Designing a minibinder against RecX

The binder covers a surface of the regulatory protein RecX from Eubacteriales formed by several helices and their adjoining loops. Leucine and tyrosine side chains lie there among histidines and a mix of acidic and basic residues. The binder is a helical minibinder of 91 residues.

Target sequence: MRQRQPGKDAEKSGDIKRARHRALHILERSDRTEKELRAKLEQNYKPEAVEDAVAYVKKYHYLDDMRYTVNYLNSRGRVKSRRQVEQELLYKKGISKEILEEALQEAEPQDEREQIRRWMEKKQIHPETASQDELRKFYLFLMRRGFRSEDILSEIRVAAF

Starting binder: MEDIQEEFVKLLDKFEESPSPESFRELFKIAEKLPEALKEIEEEDVDEEEVEELIALRLMRRILRRAVWRQYWKFKKQEKRRRRRRRRRRR

A model of the two together, with the target as the first chain:
């Protein structure tokens, strides 16, 4: 029987128990999406062990994209616009549109006009005394962060730009 | 360990589908068991299998605490909205 020599390139393991242990360790440290957990496990484990570990942590709700998304919306949605948070979930975190739509029904509503007022205070924007150039720059700043045009215009008391 | 995991899933699903004082108390009983199980493991020399159990118990505790707080805040928001609607009708 020929003994296999270890090489410099780490060979991926098929060890189911170790993959489950690694998955639990990753999740215990922080919440992850399924996409994120798979990516970490795939670095060191063969597809069979990865699929088993993912199925295991999903079975016991240690991994749950719906829960992740609701928590993300509730936490990040306090400081970022709804649109910015949604784009991060879809394109950075690997959350499906279906899960996002369902999670939006579950998540806490956010007061985006209050978020705009907080930005006005931080940037010292006073609609009564600010120049039109200052208000235009502030409007564009918030538009880039995904705030709704009508909400911004209402808060800075401008009909249009 | 497997028994606790299966009971956790069953009670968590029940609580999230039908939040009630009864399902909350059932879930709270699991939350009471987790600290005792963690103490037993920490008082012994822990081998590799026991480390896995410790990690899973810590995960369950975190998930339970978040689920309980989320439902508590839902009840508080519903209660606040009902009080505001009653005030408008009476005035």
């Amino acid at each position: 029987m020929r003994q296999r020599q270890p090489g410099k390139d780490a060979e991926k393991s098929g060890d189911i128990k170790r993959a489950r242990h690694r998955a639990l360790h990753i999740l215990e440290r922080s919440d992850r999406t399924e996409k994120e957990l798979r990516a970490k496990l795939e670095q060191n484990y063969k597809p069979e062990a990865v699929e088993d570990a993912v199925a295991y942590v999903k079975k016991y709700h240690y991994l749950d994209d719906m829960r992740y998304t609701v928590n993300y919306l509730n936490s990040r949605g306090r400081v970022k616009s709804r649109r910015q948070v949604e784009q991060e979930l879809l394109y950075k975190k690997g959350i499906s549109k279906e899960i996002l739509e369902e999670a939006l029904q579950e998540a806490e509503p956010q007061d985006e006009r209050e978020q705009i007022r907080r930005w006005m205070e931080k940037k010292q924007i006073h609609p009564e005394t600010a120049s039109q150039d200052e208000l235009r720059k502030f409007y564009l700043f918030l538009m880039r962060r995904g705030f709704r045009s009508e909400d911004i215009l209402s808060e800075i008391r401008v009909a249009a730009f | 360990m497997e028994d606790i995991q299966e009971e956790f899933v069953k009670l968590l699903d029940k609580f999230e589908e039908s939040p009630s004082p009864e399902s909350f108390r059932e879930l709270f009983k699991i939350a009471e068991k987790l600290p005792e199980a963690l103490k037993e493991i920490e008082e012994e020399d822990v081998d590799e299998e026991e480390v896995e159990e410790l990690i899973a118990l810590r995960l369950m505790r975190r998930i339970l605490r978040r689920a309980v707080w989320r439902q508590y805040w839902k009840f508080k928001k519903q209660e606040k909205r009902r009080r505001r609607r009653r005030r408008r009708r009476r005035r």

All structures and effects described here come from computer prediction, and none has been confirmed by experiment.

In the starting design, the binder's first helix lays Q5, V9 and L12 along target Y60, H61 and Y62, with Q5 hydrogen bonding to target Y56 and Y62. Its third helix sets I55, L59 and I63 against a strip formed by target L24, H25, L27, E28, Y62 and R67. Binder R62 hydrogen bonds to the backbone of target L27 and E28, and salt bridges reach target K17, D31 and E106. Mutations always refer to the binder, and each variant is built on, and compared with, the best design so far.

1. Swap in L59→I and the binder is predicted to bind about as well as the starting design. In the third helix, the leucine rests on target L27, E28 and Y62. Isoleucine keeps those partners and adds target L24, while salt bridges to target K17 and D31 drop out elsewhere. The site seems to accept either of these similarly sized hydrophobic side chains. The mutation is not kept.

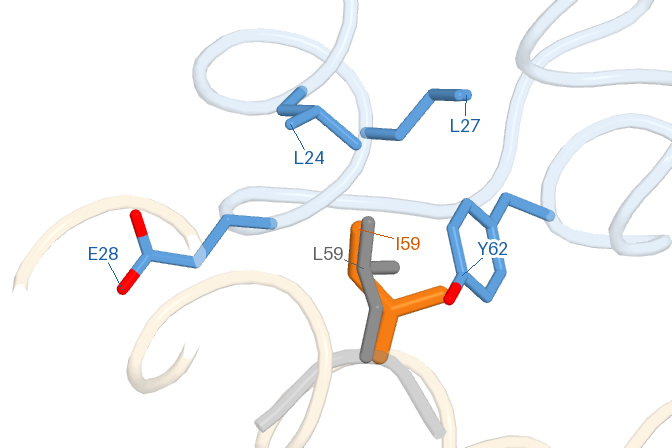
L59→I beside target L24, L27, E28 and Y62, with the old side chain in gray, the new one in orange and target residues in blue. Throughout, dashed lines are the polar contacts of just the one model drawn; the discussion ignores those that don't recur across predictions.

2. What Q5→M/L59→I/I63→K does is sharply reduce predicted binding. No reliable bound arrangement emerges, so the new contacts are unknown. Methionine cannot reproduce the hydrogen bonds from binder Q5 to target Y56 and Y62, and lysine brings a positive charge to where binder I63 lay against target Y62 and the positive R67. Since L59→I is tolerated alone, suspicion falls on the other two mutations, without separating them. The starting design stays.

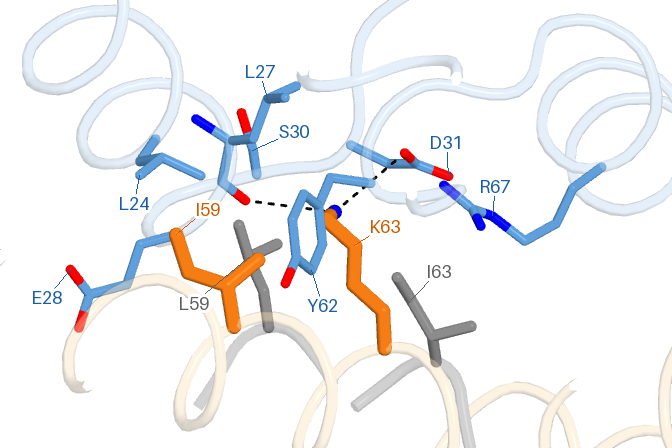
L59→I and I63→K, with target residues including L27, E28, Y62 and R67.

3. Here is the call for D13→E: predicted binding is about flat. The aspartate in the first helix only grazes target H61, whereas the longer glutamate lies against it and forms a hydrogen bond. Elsewhere, binder E49 loses its salt bridge to target K17. An added contact evidently need not strengthen the modelled interface as a whole, and D13 is retained.

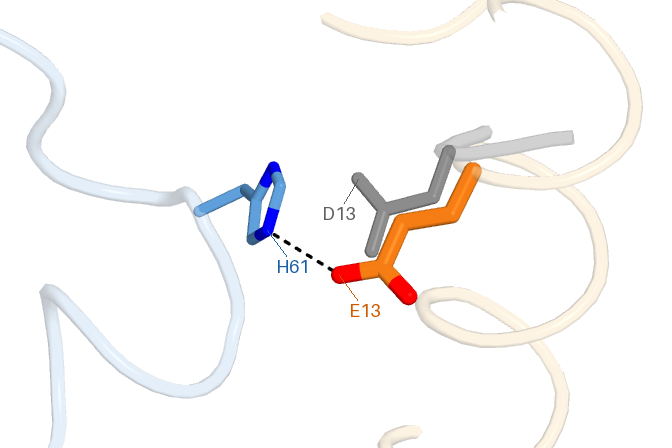
D13→E next to target H61.

4. With E44→K on the binder, computed affinity increases relative to the starting design. This position is in a loop, and neither residue makes a lasting contact with the target. Binder A67 now meets target R67, while binder Q5 and M60 lose their packing against target Y62. These shifts do not explain the gain, which may be an indirect effect of reversing a charge in a very acidic stretch of the binder. This variant becomes the best design so far.

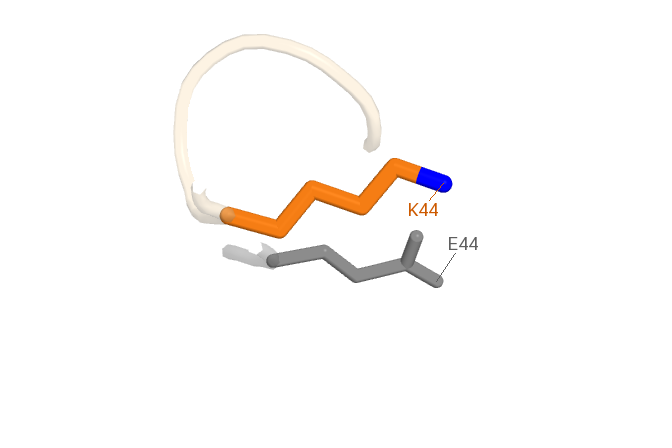
E44→K, with no target residue near enough to be shown.

5. E49→W is expected to weaken binding severely. By this stage the glutamate, in the third helix, only brushes target K17, yet with tryptophan the complex cannot be modelled with confidence. So light a contact hardly accounts for so large a loss. A bulky aromatic ring in place of an acid may disturb the binder's own structure or its approach to the target. The mutation is discarded.

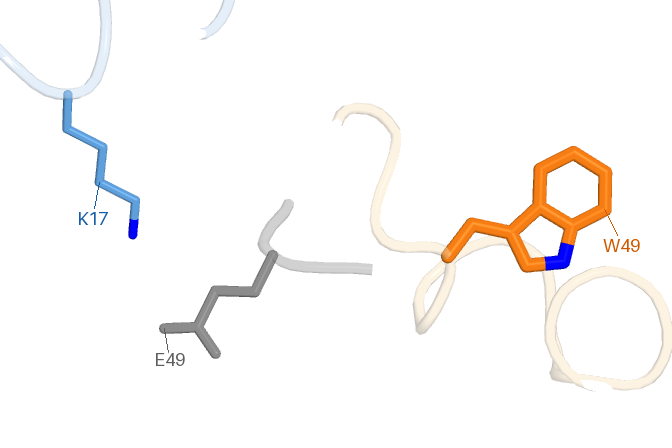
E49→W near target K17, with the variant laid onto the earlier design's pose.

6. Swap in K77→R and the modelled binder holds on much like the best design so far. Both side chains are positive, and neither engages the target consistently from this far along the third helix. The contact between binder A67 and target R67 disappears at no evident cost. The mutation is not adopted here.

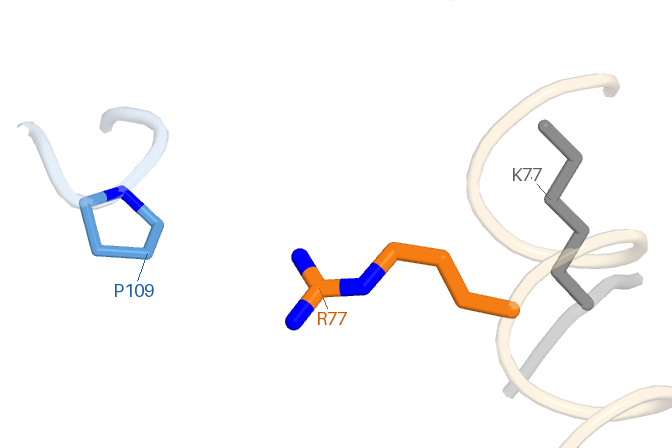
K77→R near target P109, with the old binder laid onto the new pose.

7. What E16→R does is boost predicted binding. The glutamate in the first helix sits close to target D64, placing two negative charges together. Arginine turns that pairing into a salt bridge and also hydrogen bonds to target H61. This probably outweighs its closeness to the positive target R67, as well as the lost bonds from binder E52 to target Y56 and from binder R66 to target D31. R16 is carried forward alongside K44.

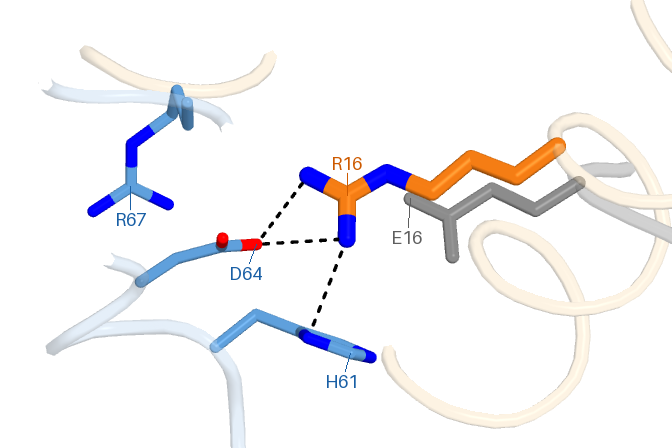
E16→R among target H61, D64 and R67.

8. The call for R16→E/R62→K is that predicted binding is down. Returning to glutamate at binder position 16 gives up the bonds to target H61 and D64. Lysine at binder position 62 preserves the hydrogen bonds to the backbone of target L27 and E28 and adds a salt bridge to target D31, although binder R58 loses its bridge to target E28. Given the previous variant, removing R16 is the likelier cause, but R62→K is never tested alone. Both arginines stay.

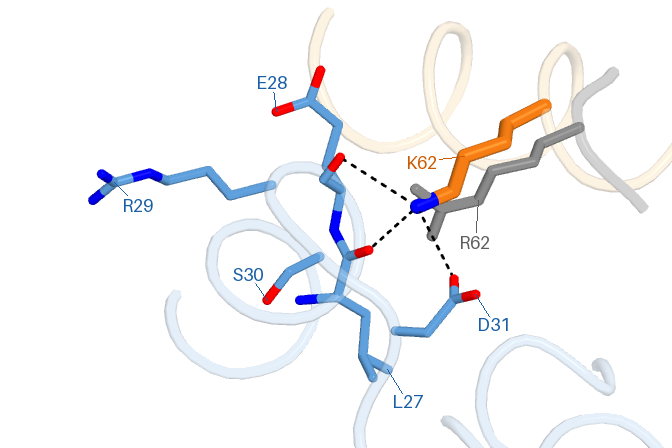
R62→K beside target L27, E28, S30 and D31.

9. With L12→Q/E48→K/L59→F on the binder, computed affinity falls far below that of the best design so far. The prediction finds no dependable way to seat this variant. Glutamine makes a hydrophobic contact with target H61 polar, lysine reverses the charge that paired with target R18, and phenylalanine puts a large ring where leucine fitted against target L27 and Y62. Any of these could do harm, and their shares are unknown. None is kept.

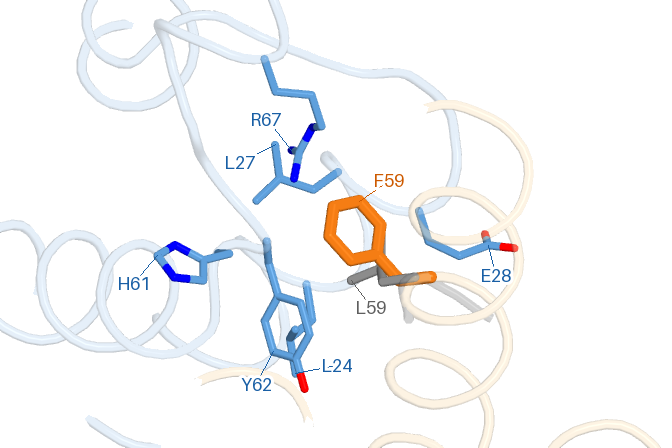
L59→F, with target residues including L24, L27, Y62 and R67.

10. I55→S/L59→K/R66→T is expected to weaken binding. Isoleucine 55 of the binder spans target L24, H25 and E28; the smaller serine still touches L24 and hydrogen bonds to E28, but gives up H25. Lysine at binder position 59 stays against target L27 and Y62 and gains a hydrogen bond to the L27 backbone and a salt bridge to target D31, though it lies near the like charge of target R67. Threonine 66 hardly reaches target N71, on which the arginine rested, and binder R62 loses its bond to the L27 backbone. The new polar bonds may be a poor trade for hydrophobic side chains here, although no single mutation can be blamed. The variant is set aside.

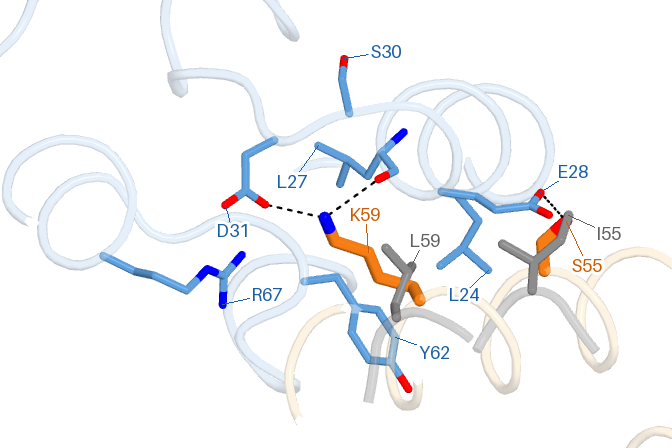
L59→K and I55→S, with target residues including L24, L27, E28, D31 and R67.

11. Swap in K77→R, now with R16 present, and predicted binding is again essentially unchanged. Neither side chain has a stable partner on the target, and the other contacts stay put, so the two basic residues look interchangeable here. K77 remains in the best design so far.

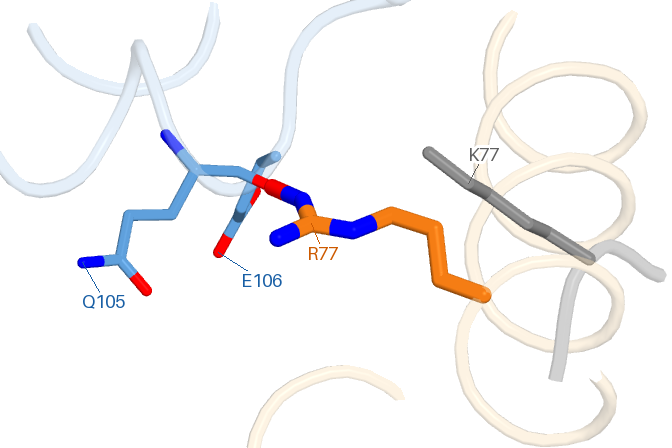
K77→R near target Q105 and E106, with the old binder laid onto the new pose.

12. What E6→W/F8→V does is cut predicted binding drastically. In the first helix, binder E6 forms a salt bridge with target K59 and both lies against and hydrogen bonds to target Y60. Tryptophan keeps only a glancing contact with Y60. Binder F8 skims target Y60 and Y62, valine has no regular contact, and binder R16 also loses its bond to target H61. The missing E6 interactions are a plausible cause, but shrinking F8 could also loosen the binder's fold. Both mutations are dropped.

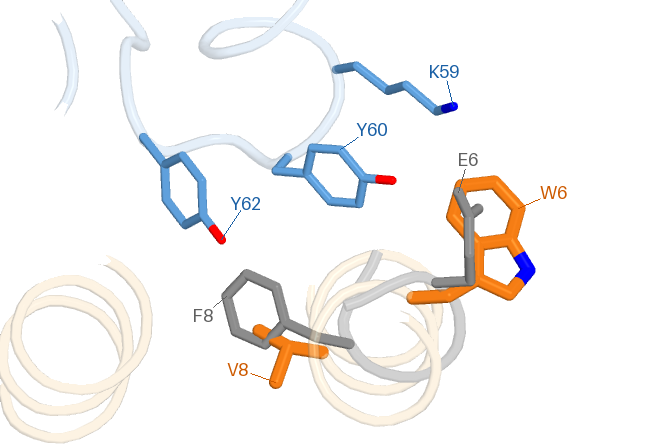
E6→W and F8→V beside target K59, Y60 and Y62.

13. For R84→L, the call is that predicted binding is flat. The position lies in the arginine-rich end of the third helix, where neither residue engages the target. Removing one charge this far from the interface appears to matter little, and R84 stays.

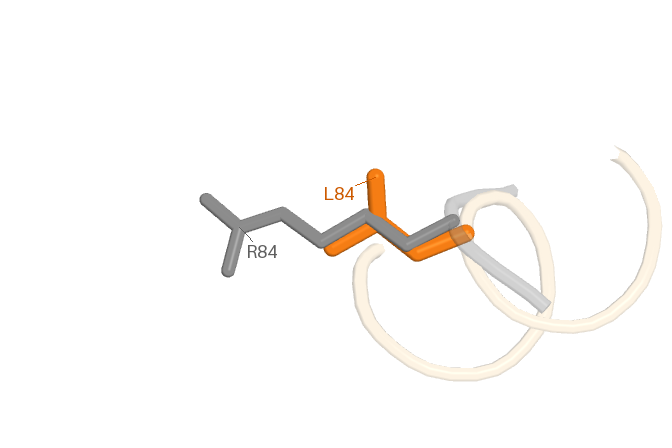
R84→L, with the old binder laid onto the new pose and no target residue close enough to draw.

14. With A56→I/W73→R/K77→R on the binder, computed affinity rises relative to the best design so far. All are in the third helix. Binder A56 touches target Y62, while the larger isoleucine reaches target L24, a natural hydrophobic partner. Binder R58 and L59 settle against target E28, and I55 leaves target H25. Positions 73 and 77 have no persistent target contact before or after. As K77→R is neutral alone, A56→I or W73→R more likely supplies the gain, but neither is isolated. All three are carried forward.

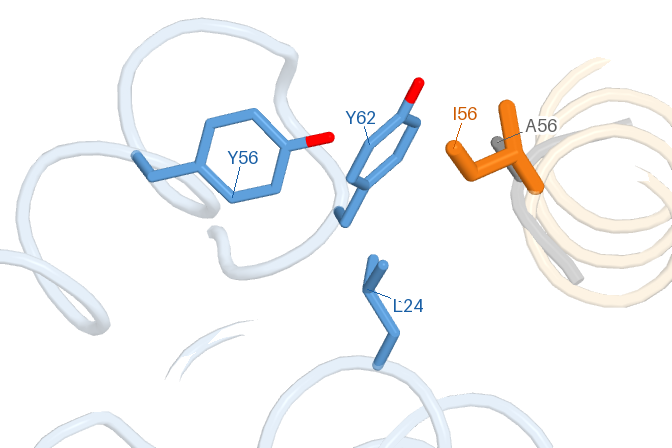
A56→I beside target L24, Y56 and Y62.

15. I41→L/V51→E is expected to improve binding. Position 41, in the binder's second helix, stays clear of the target, and position 51, in the third, only grazes target H21 as either valine or glutamate. The new contact is elsewhere, a salt bridge from binder R73 to target E108. The mutated residues' own contacts do not explain the improvement, which may reflect a small adjustment in how the helices sit. Both mutations join the best design so far.

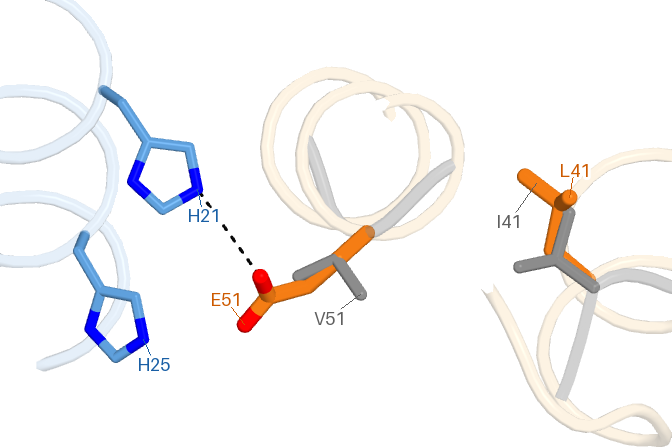
V51→E and I41→L, with target H21 and H25.

16. Swap in Q5→I and the binder is predicted to end up far weaker. Glutamine hydrogen bonds to target Y56 and Y62 and rests on Y60. Isoleucine has no polar group to offer the tyrosine hydroxyls and loses steady contact altogether. Neighbouring binder E6 also loses its hold on target K59 and Y60, and a new salt bridge from binder R62 to target D31 does not make up for it. Q5 therefore appears to anchor this end of the first helix, which also fits the poor result of the variant containing Q5→M. Glutamine stays.

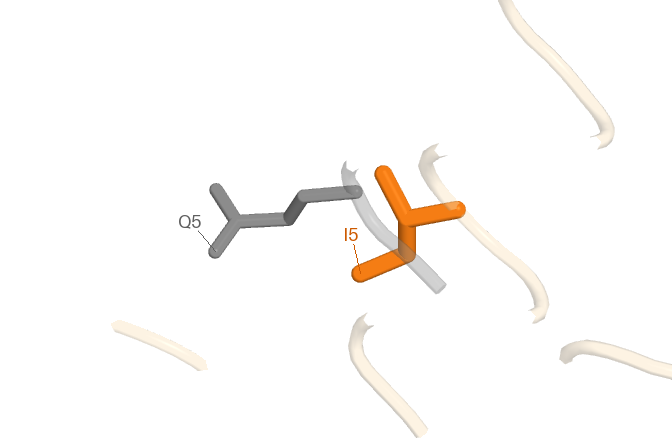
Q5→I, with the old binder laid onto the new pose and no target residue within drawing range.

17. What R66→K does is leave predicted binding about as it was. The arginine, in the third helix, only brushes target D31 and N71, and lysine keeps a faint contact with N71. The salt bridge from binder R73 to target E108 disappears, suggesting that it is not essential. The mutation is not kept.

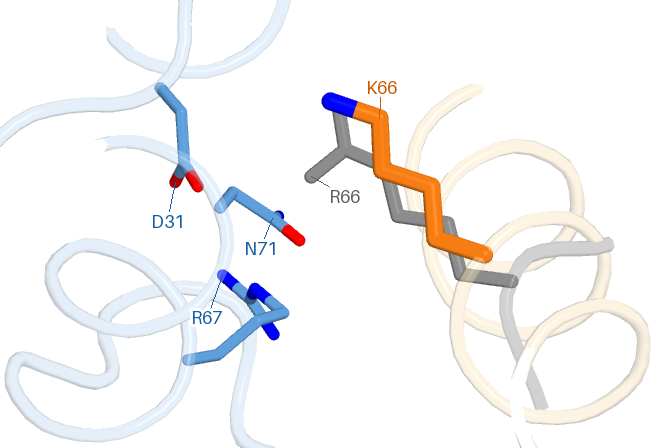
R66→K near target D31, R67 and N71.

The best design overall is variant 15, which carries E16→R/I41→L/E44→K/V51→E/A56→I/W73→R/K77→R. Its interface is modelled with confidence, and it is predicted to bind far better than the starting design.

Final binder: MEDIQEEFVKLLDKFRESPSPESFRELFKIAEKLPEALKELEEKDVDEEEEEELIILRLMRRILRRAVWRQYRKFKRQEKRRRRRRRRRRR

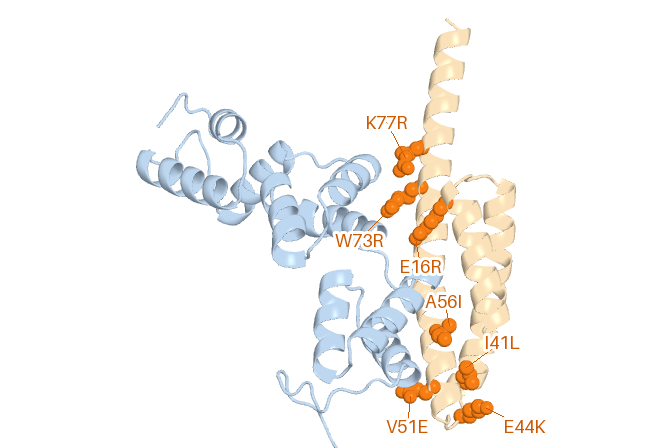
The final complex, with the target in pale blue, the binder in pale orange and the side chains that differ from the start as orange spheres.

On the binder's first helix, the predictions favor polar side chains matched to the target: glutamine at position 5 for target Y56 and Y62, glutamate at 6 for target K59 and Y60, and arginine at 16 for target D64. Between them, binder V9 and L12 cover target Y60 and H61. The evidence is clearest for positions 5 and 16, which are each tested alone.

On the third helix, they favor medium-sized aliphatic residues at binder positions 55, 56, 59 and 63 against target L24, L27 and Y62, with leucine or isoleucine both acceptable at 59. Basic residues at binder positions 58 and 62 pair with target E28 and the nearby backbone. Lysine at binder position 44 is also favored, despite having no direct partner.

The predictions argue against a hydrophobic residue at binder position 5, an acid at 16 and tryptophan at 49. More tentatively, because the mutations come in groups, they argue against tryptophan at 6 and against polar, charged or aromatic replacements in the aliphatic strip. Salt bridges to target D31 and E108 come and go without tracking predicted binding, so they are a poor reason to give up the central contacts.